# Side-chain swaps in a minibinder against ribose 5-phosphate isomerase B

The binder covered a largely helical, arginine-rich surface on ribose 5-phosphate isomerase B from an Elusimicrobiota bacterium. The starting design was a minibinder of 94 residues.

Target sequence: MRKASSIIAIGSDHAGWALKNTLLRFLSRRGFRVLNFGCDNDQTRVDYPDYAKSVALAVHRKKADMGVLCCGTGIGMSIAANKIPGIRAAVVWNQRSATLAKEHNAANILCLSGRLLSIPQAKRSLLAFLSAEVSTEPRHKKRIKKIAALERNHQ

Starting binder: NKNFEGIDAEELMKYLQEQAVEQAKENGKEPSSDLSKTGPDVFLISVEDYFEQHGYELSNEQSAKFVKAYERFVKEGLPPEELEKDLKILIESN

Modelled complex:
């Protein structure tokens, strides 16, 4: 709740569109500034990597502090977003997985299933992610650095 | 009388308890309808979701009143019946 000034980038494909809009309203009511990268409706089929890219770049360029991506399962969004340097996108399915994604993995983009999660589950997961803090334990910091090193080794 | 048509405090309480059970299961805990363990943010999510299912969107001011009732319930260790009474008042006064 103390992150009311935080900027969140949100996006979806057509399968995640309804969840994205619900979460956009949910975050806005809680004082977050939300940048909506689409998609614009649930009728027109779109390619999820385009929206994963938009959100991931907003986070990468620090236009947003974190991101939320919704699609059918969340899996494709995670795969695509993780191609952008500095992005740690995680698919989560409950409060615990959302908390651990932040605490242990320093995830900066949350990927949610529009098909597999109920609205309350998605909201609970999103709030858990936003409320959690990155762990200061050396073992987690070391592993996060190793993840970052993988990006350098492929440039 | 037309503010929250179709919203019943007892039914809302049952929904909140169902969501508490689901929250416990999601977190790998033994299922429990104990609302005192839900937390104010998850409680509000469940309240707002119930109202939305019935065609109502709570204002921020209305939502704050529900949260205050929940916080009193937890702080004072009240039985669920007292929370239900407070929710009924909020439903009927809006």
């Amino acid at each position: 709740m103390r992150k009311a000034s935080s900027i969140i980038a949100i996006g979806s494909d057509h399968a995640g569109w309804a969840l994205k809009n619900t979460l956009l309203r949910f975050l806005s009511r809680r004082g977050f500034r939300v940048l909506n990268f689409g998609c614009d409706n649930d009728q027109t089929r779109v390619d999820y990597p385009d929206y994963a890219k938009s959100v991931a770049l907003a986070v990468h360029r620090k236009k947003a502090d974190m991101g939320v991506l919704c699609c059918g399962t969340g899996i494709g969004m995670s795969i695509a977003a993780n191609k952008i340097p500095g992005i740690r996108a995680a698919v989560v399915w409950n409060q615990r997985s959302a908390t651990l994604a932040k605490e242990h993995n320093a995830a900066n983009i949350l990927c949610l299933s529009g098909r597999l999660l109920s609205i309350p589950q998605a909201k609970r997961s999103l709030l858990a992610f936003l409320s959690a803090e990155v762990s200061t334990e050396p073992r987690h910091k070391k592993r996060i650095k190793k993840i970052a090193a993988l990006e350098r080794n492929h440039q | 009388n037309k503010n929250f048509e179709g919203i019943d405090a007892e039914e809302l309480m049952k929904y909140l308890q169902e969501q508490a059970v689901e929250q416990a299961k999601e977190n790998g805990k033994e299922p429990s309808s104990d609302l005192s363990k839900t937390g104010p943010d998850v409680f509000l999510i469940s309240v707002e979701d119930y109202f939305e299912q019935h065609g109502y969107e709570l204002s921020n001011e209305q939502s704050a009143k529900f949260v205050k009732a929940y916080e009193r319930f937890v702080k004072e260790g009240l039985p669920p019946e007292e929370l239900e009474k407070d929710l009924k008042i909020l439903i009927e006064s809006n």

The target surface included a basic patch at R25, R29 and R30, a helical stretch from I119 to L127, and the neighbouring N94 and Q95. All structures and outcomes here were computed, and none was measured. Each step made one or more swaps in the best design so far and was compared with it.

## Polar contacts of helices 1 and 2

The first step was E26L. Binder E26 had formed a salt bridge with target R124 and hydrogen bonds with N94 and Q121. The swap was predicted to diminish binding sharply. No reliable bound arrangement emerged, probably because leucine can replace neither the charge nor the side-chain hydrogen bonding.

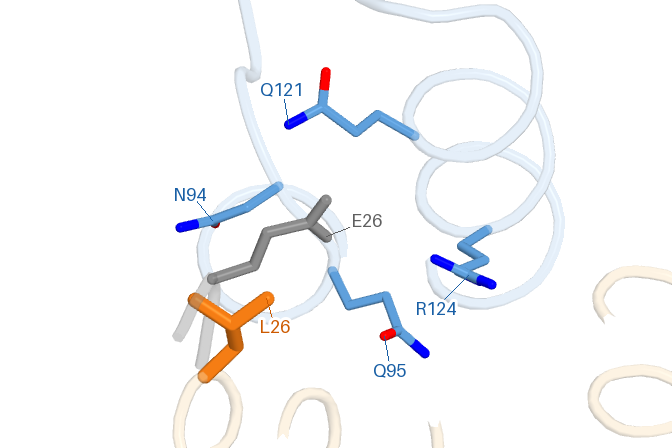
E26L beside target N94, Q95, Q121 and R124, with the old side chain gray, the new one orange and target residues blue. In every panel, a dashed line is a polar contact in that particular model; the text follows the consensus of the predictions, so the two can differ.

In helix 2, E48H replaced a glutamate paired with target R29 and R30. It ranked far worse. Histidine merely rested against R29, suggesting that these arginines need a negative partner.

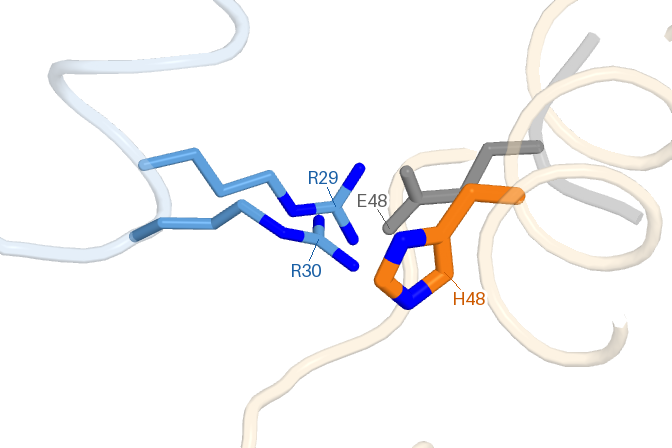
E48H with target R29 and R30.

Q19F changed a helix 1 glutamine that lay against target P120 and hydrogen-bonded to R124. This was expected to hurt considerably. The ring still touched P120, but the bond to R124 vanished, as did that between binder N27 and target Q95. Nonpolar contact apparently could not substitute for the amide.

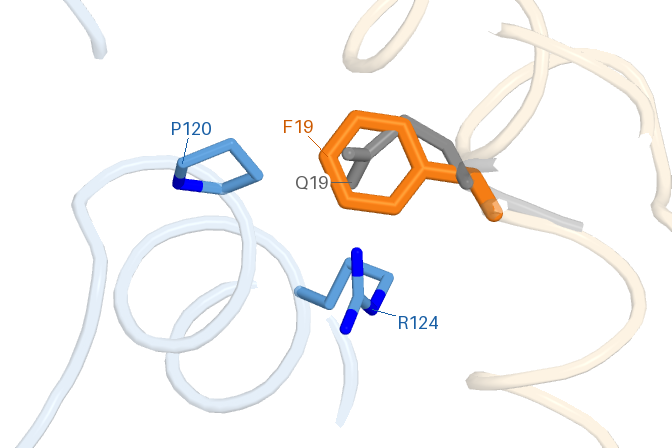
Q19F with target P120 and R124.

Next, E52W removed a salt bridge between helix 2 and target R25. The variant ranked worse. Tryptophan lay against R25, seemingly a poor exchange for charge pairing.

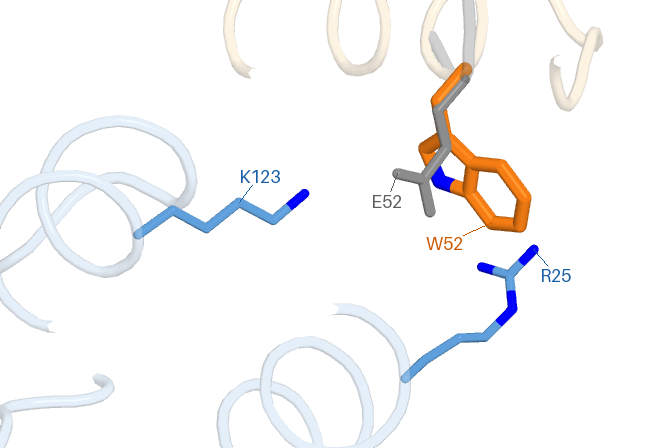
E52W with target R25 and K123.

Y15R+E26Y+S63T altered a tyrosine that grazed target P120, the glutamate paired with R124, and a serine hydrogen-bonded to R29. Predicted binding fell steeply, and the binder could not be placed with confidence. Losing E26 may have been enough, as with E26L, but the swaps were not separated.

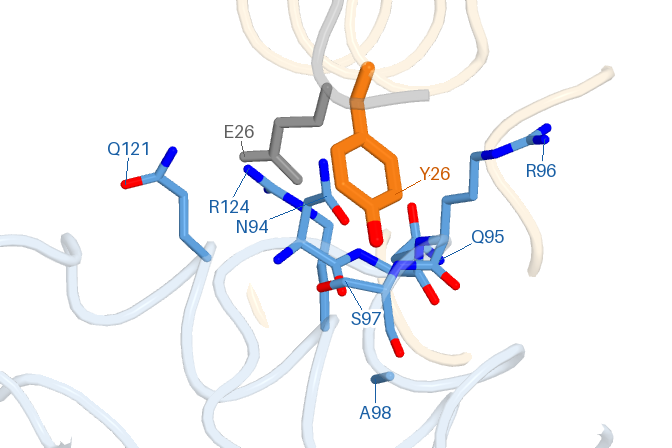
E26Y, laid onto the earlier design's pose, with target N94, Q95, R96, S97, A98, Q121 and R124.

## The rim and the region around target R124

Y15F removed only the hydroxyl from the tyrosine at the edge of target P120. It ranked far worse. F15 had no lasting target contact, and binder E26 and I45 stopped packing against N94 and P120, respectively. The hydroxyl may have helped position the binder, though the contacts did not explain so large an effect.

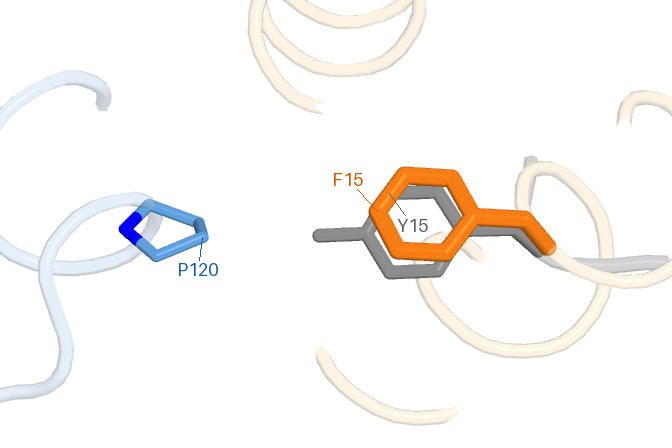
Y15F with target P120.

D41N+L58F changed an aspartate resting on target L127 and a loop leucine whose backbone hydrogen-bonded to R29. The pair was expected to hurt. Those contacts survived, leaving the cause unclear, although losing a negative charge near a basic surface could have contributed. The starting binder remained the best design so far.

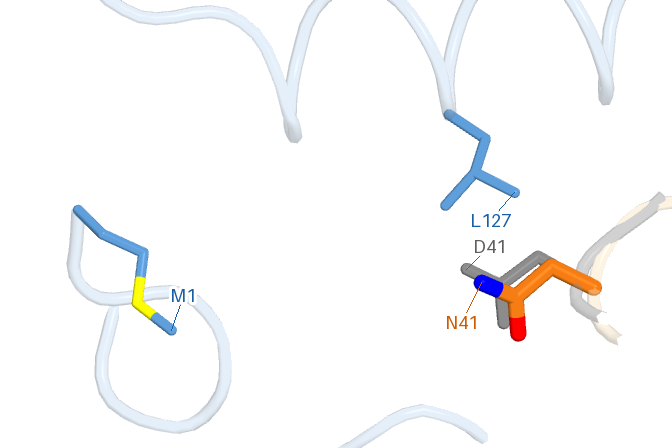
D41N with target M1 and L127.

K25A+V42D replaced a lysine with no persistent target contact and a valine lying against target R124. This step was predicted to boost binding and was carried forward. Binder D42 stayed against R124 and added a hydrogen bond to Q95. Binder E22 engaged Q121 and R124, while E26 lost its bond to Q121. Both swaps made the binder more negative, which plausibly suited this surface, but neither was tested alone.

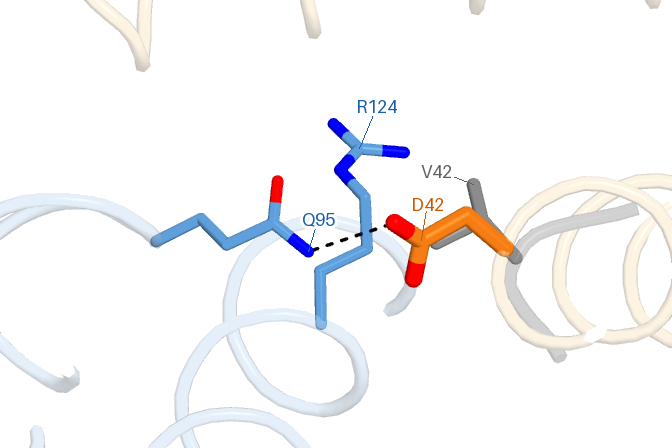
V42D with target Q95 and R124.

Q19F+D42I+E52A removed hydrogen bonds to target R124 and Q95, along with the salt bridge that binder E52 now made with K123. The result ranked far worse. F19 and I42 offered only packing, A52 lost touch with the target, and binder E22 let go of Q121. This again suggested a need for polar groups, though Q19F, already costly alone, might explain much of the drop.

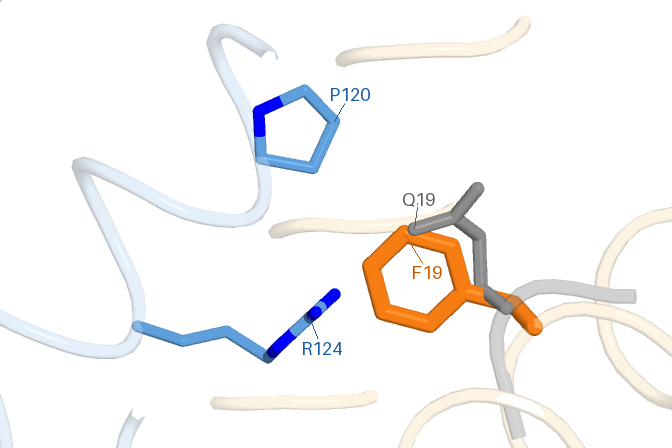
Q19F with target P120 and R124.

Q23I replaced a helix 1 glutamine that hydrogen-bonded to target Q95 and lay against R124. It was expected to help, and became part of the best design so far. Isoleucine kept the R124 contact, although the hydrogen bonds to Q95 from binder positions 23 and 26 disappeared. A branched nonpolar side chain may fit better against the hydrocarbon stem of the arginine.

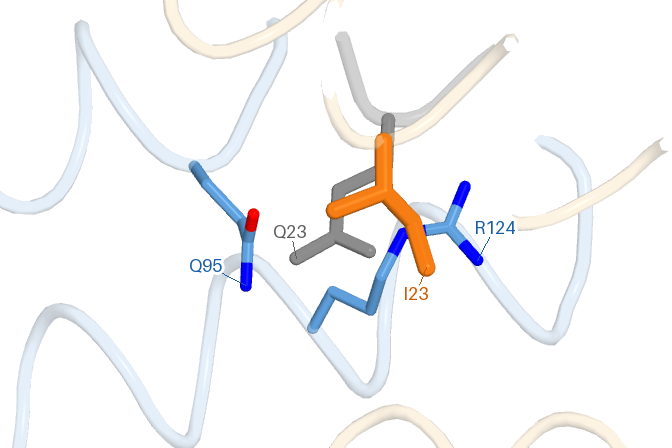
Q23I with target Q95 and R124.

S33T, at a loop position without stable target contact, left the ranking essentially unchanged and was not kept. Threonine also stayed clear of the target. Binder S63 lost its hydrogen bond to R29, so that bond was probably dispensable.

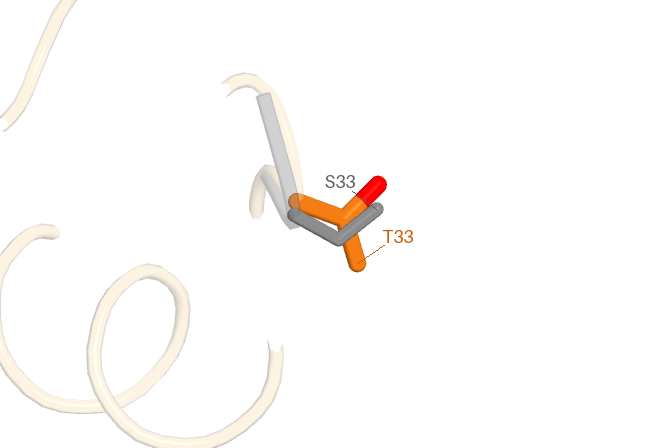
S33T, with no target residue close enough to be drawn.

Q17E+I23A+N60Q changed a glutamine away from the interface, the isoleucine on target R124, and an asparagine hydrogen-bonded to R29. Together they were predicted to diminish binding. Alanine still touched R124, and Q60 bonded to the backbone of R29. Reduced packing at position 23 was a possible cause, but the other swaps could have contributed.

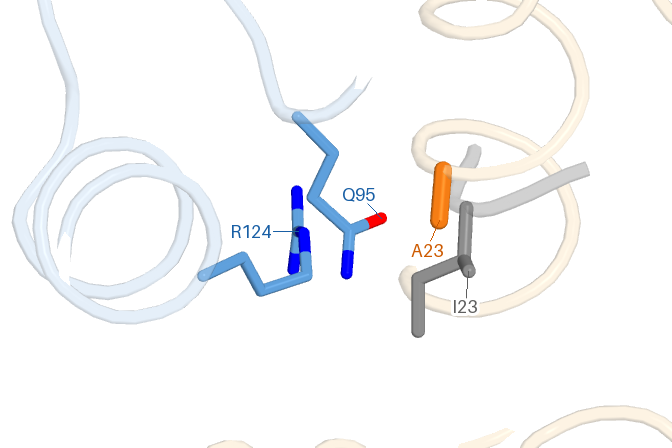
I23A with target Q95 and R124.

## Helix 2, the following loop and the target arginines

T38V+D49H+L58P altered a loop threonine with no regular target contact, an aspartate against target P120, and the leucine whose backbone bonded to R29. The combination ranked better, and all three swaps were retained. Binder H49 reached I119 as well as P120, P58 preserved the backbone bond, and V38 remained out of contact. Binder E57 settled against R29, and E26 regained its bond to Q121. Histidine may cover the nonpolar patch better and proline may stiffen the loop, but credit could not be assigned.

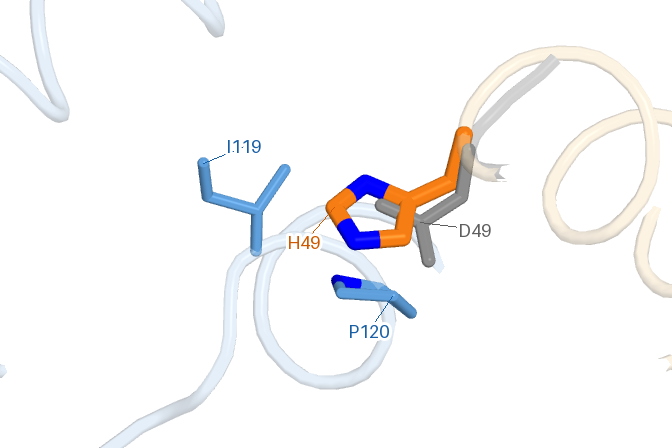
D49H with target I119 and P120.

I23E put an acid in place of the isoleucine resting on target R124. It was expected to hurt. Glutamate touched R124 without forming a salt bridge, while binder E22 lost its bonds to Q121 and R124, and E57 its pairing with R25. Another acid beside binder E22, E26 and D42 may have crowded like charges.

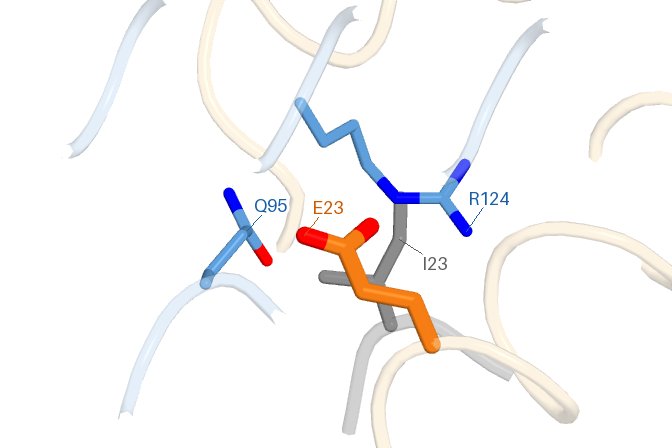
I23E with target Q95 and R124.

E48Q neutralised the glutamate paired with target R29 and R30 while keeping its shape. A large loss of binding was predicted. Glutamine only brushed R29, and binder E57 no longer packed there. Together with E48H, this pointed to charge as the requirement.

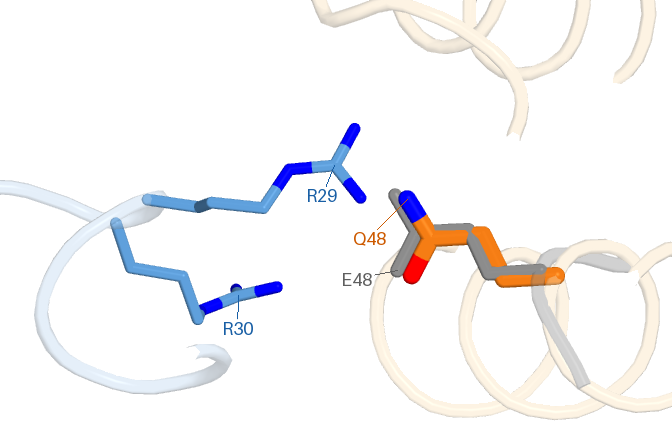
E48Q with target R29 and R30.

E48R+P58Y reversed that same charge and replaced the proline whose backbone bonded to target R29. It ranked far worse, with no dependable placement of the binder. Repulsion from R29 and R30 was a likely cause, although the tyrosine's share was unknown.

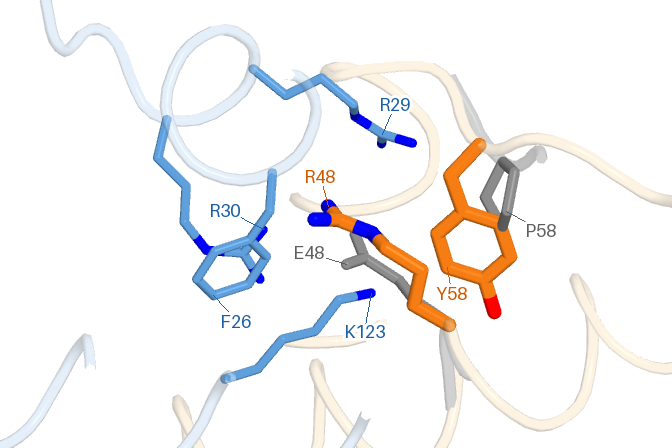
E48R+P58Y, laid onto the earlier design's pose, with target F26, R29, R30 and K123.

## What the predictions favored

The best design overall carried Q23I+K25A+T38V+V42D+D49H+L58P. It ranked far better than the start, and its interface was predicted with confidence.

Final binder: NKNFEGIDAEELMKYLQEQAVEIAAENGKEPSSDLSKVGPDDFLISVEHYFEQHGYEPSNEQSAKFVKAYERFVKEGLPPEELEKDLKILIESN

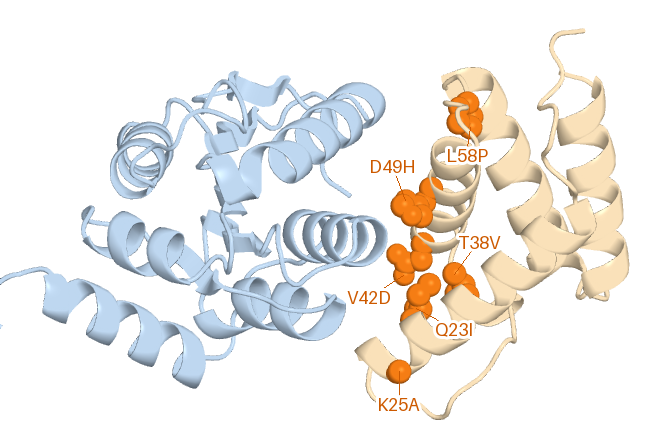
The final complex, with the target pale blue, the binder pale orange and side chains that differ from the start as orange spheres.

The predictions favored acids placed to pair with the target's basic residues: binder E48 with R29 and R30, E26 with R124, and E52 with R25 or K123. Binder E22 and E57 added salt bridges, though neither was varied. Hydrogen bonding was favored at binder Q19, facing R124, and less certainly at D42, facing Q95.

Nonpolar packing suited binder position 23, where isoleucine outranked glutamine and glutamate. Binder I45, never swapped, lay against target F26, P120, K123 and R124, while H49 covered I119 and P120. The changes to avoid were removing the charge at binder 26, 48 or 52, placing phenylalanine at 15 or 19, and adding an acid at 23.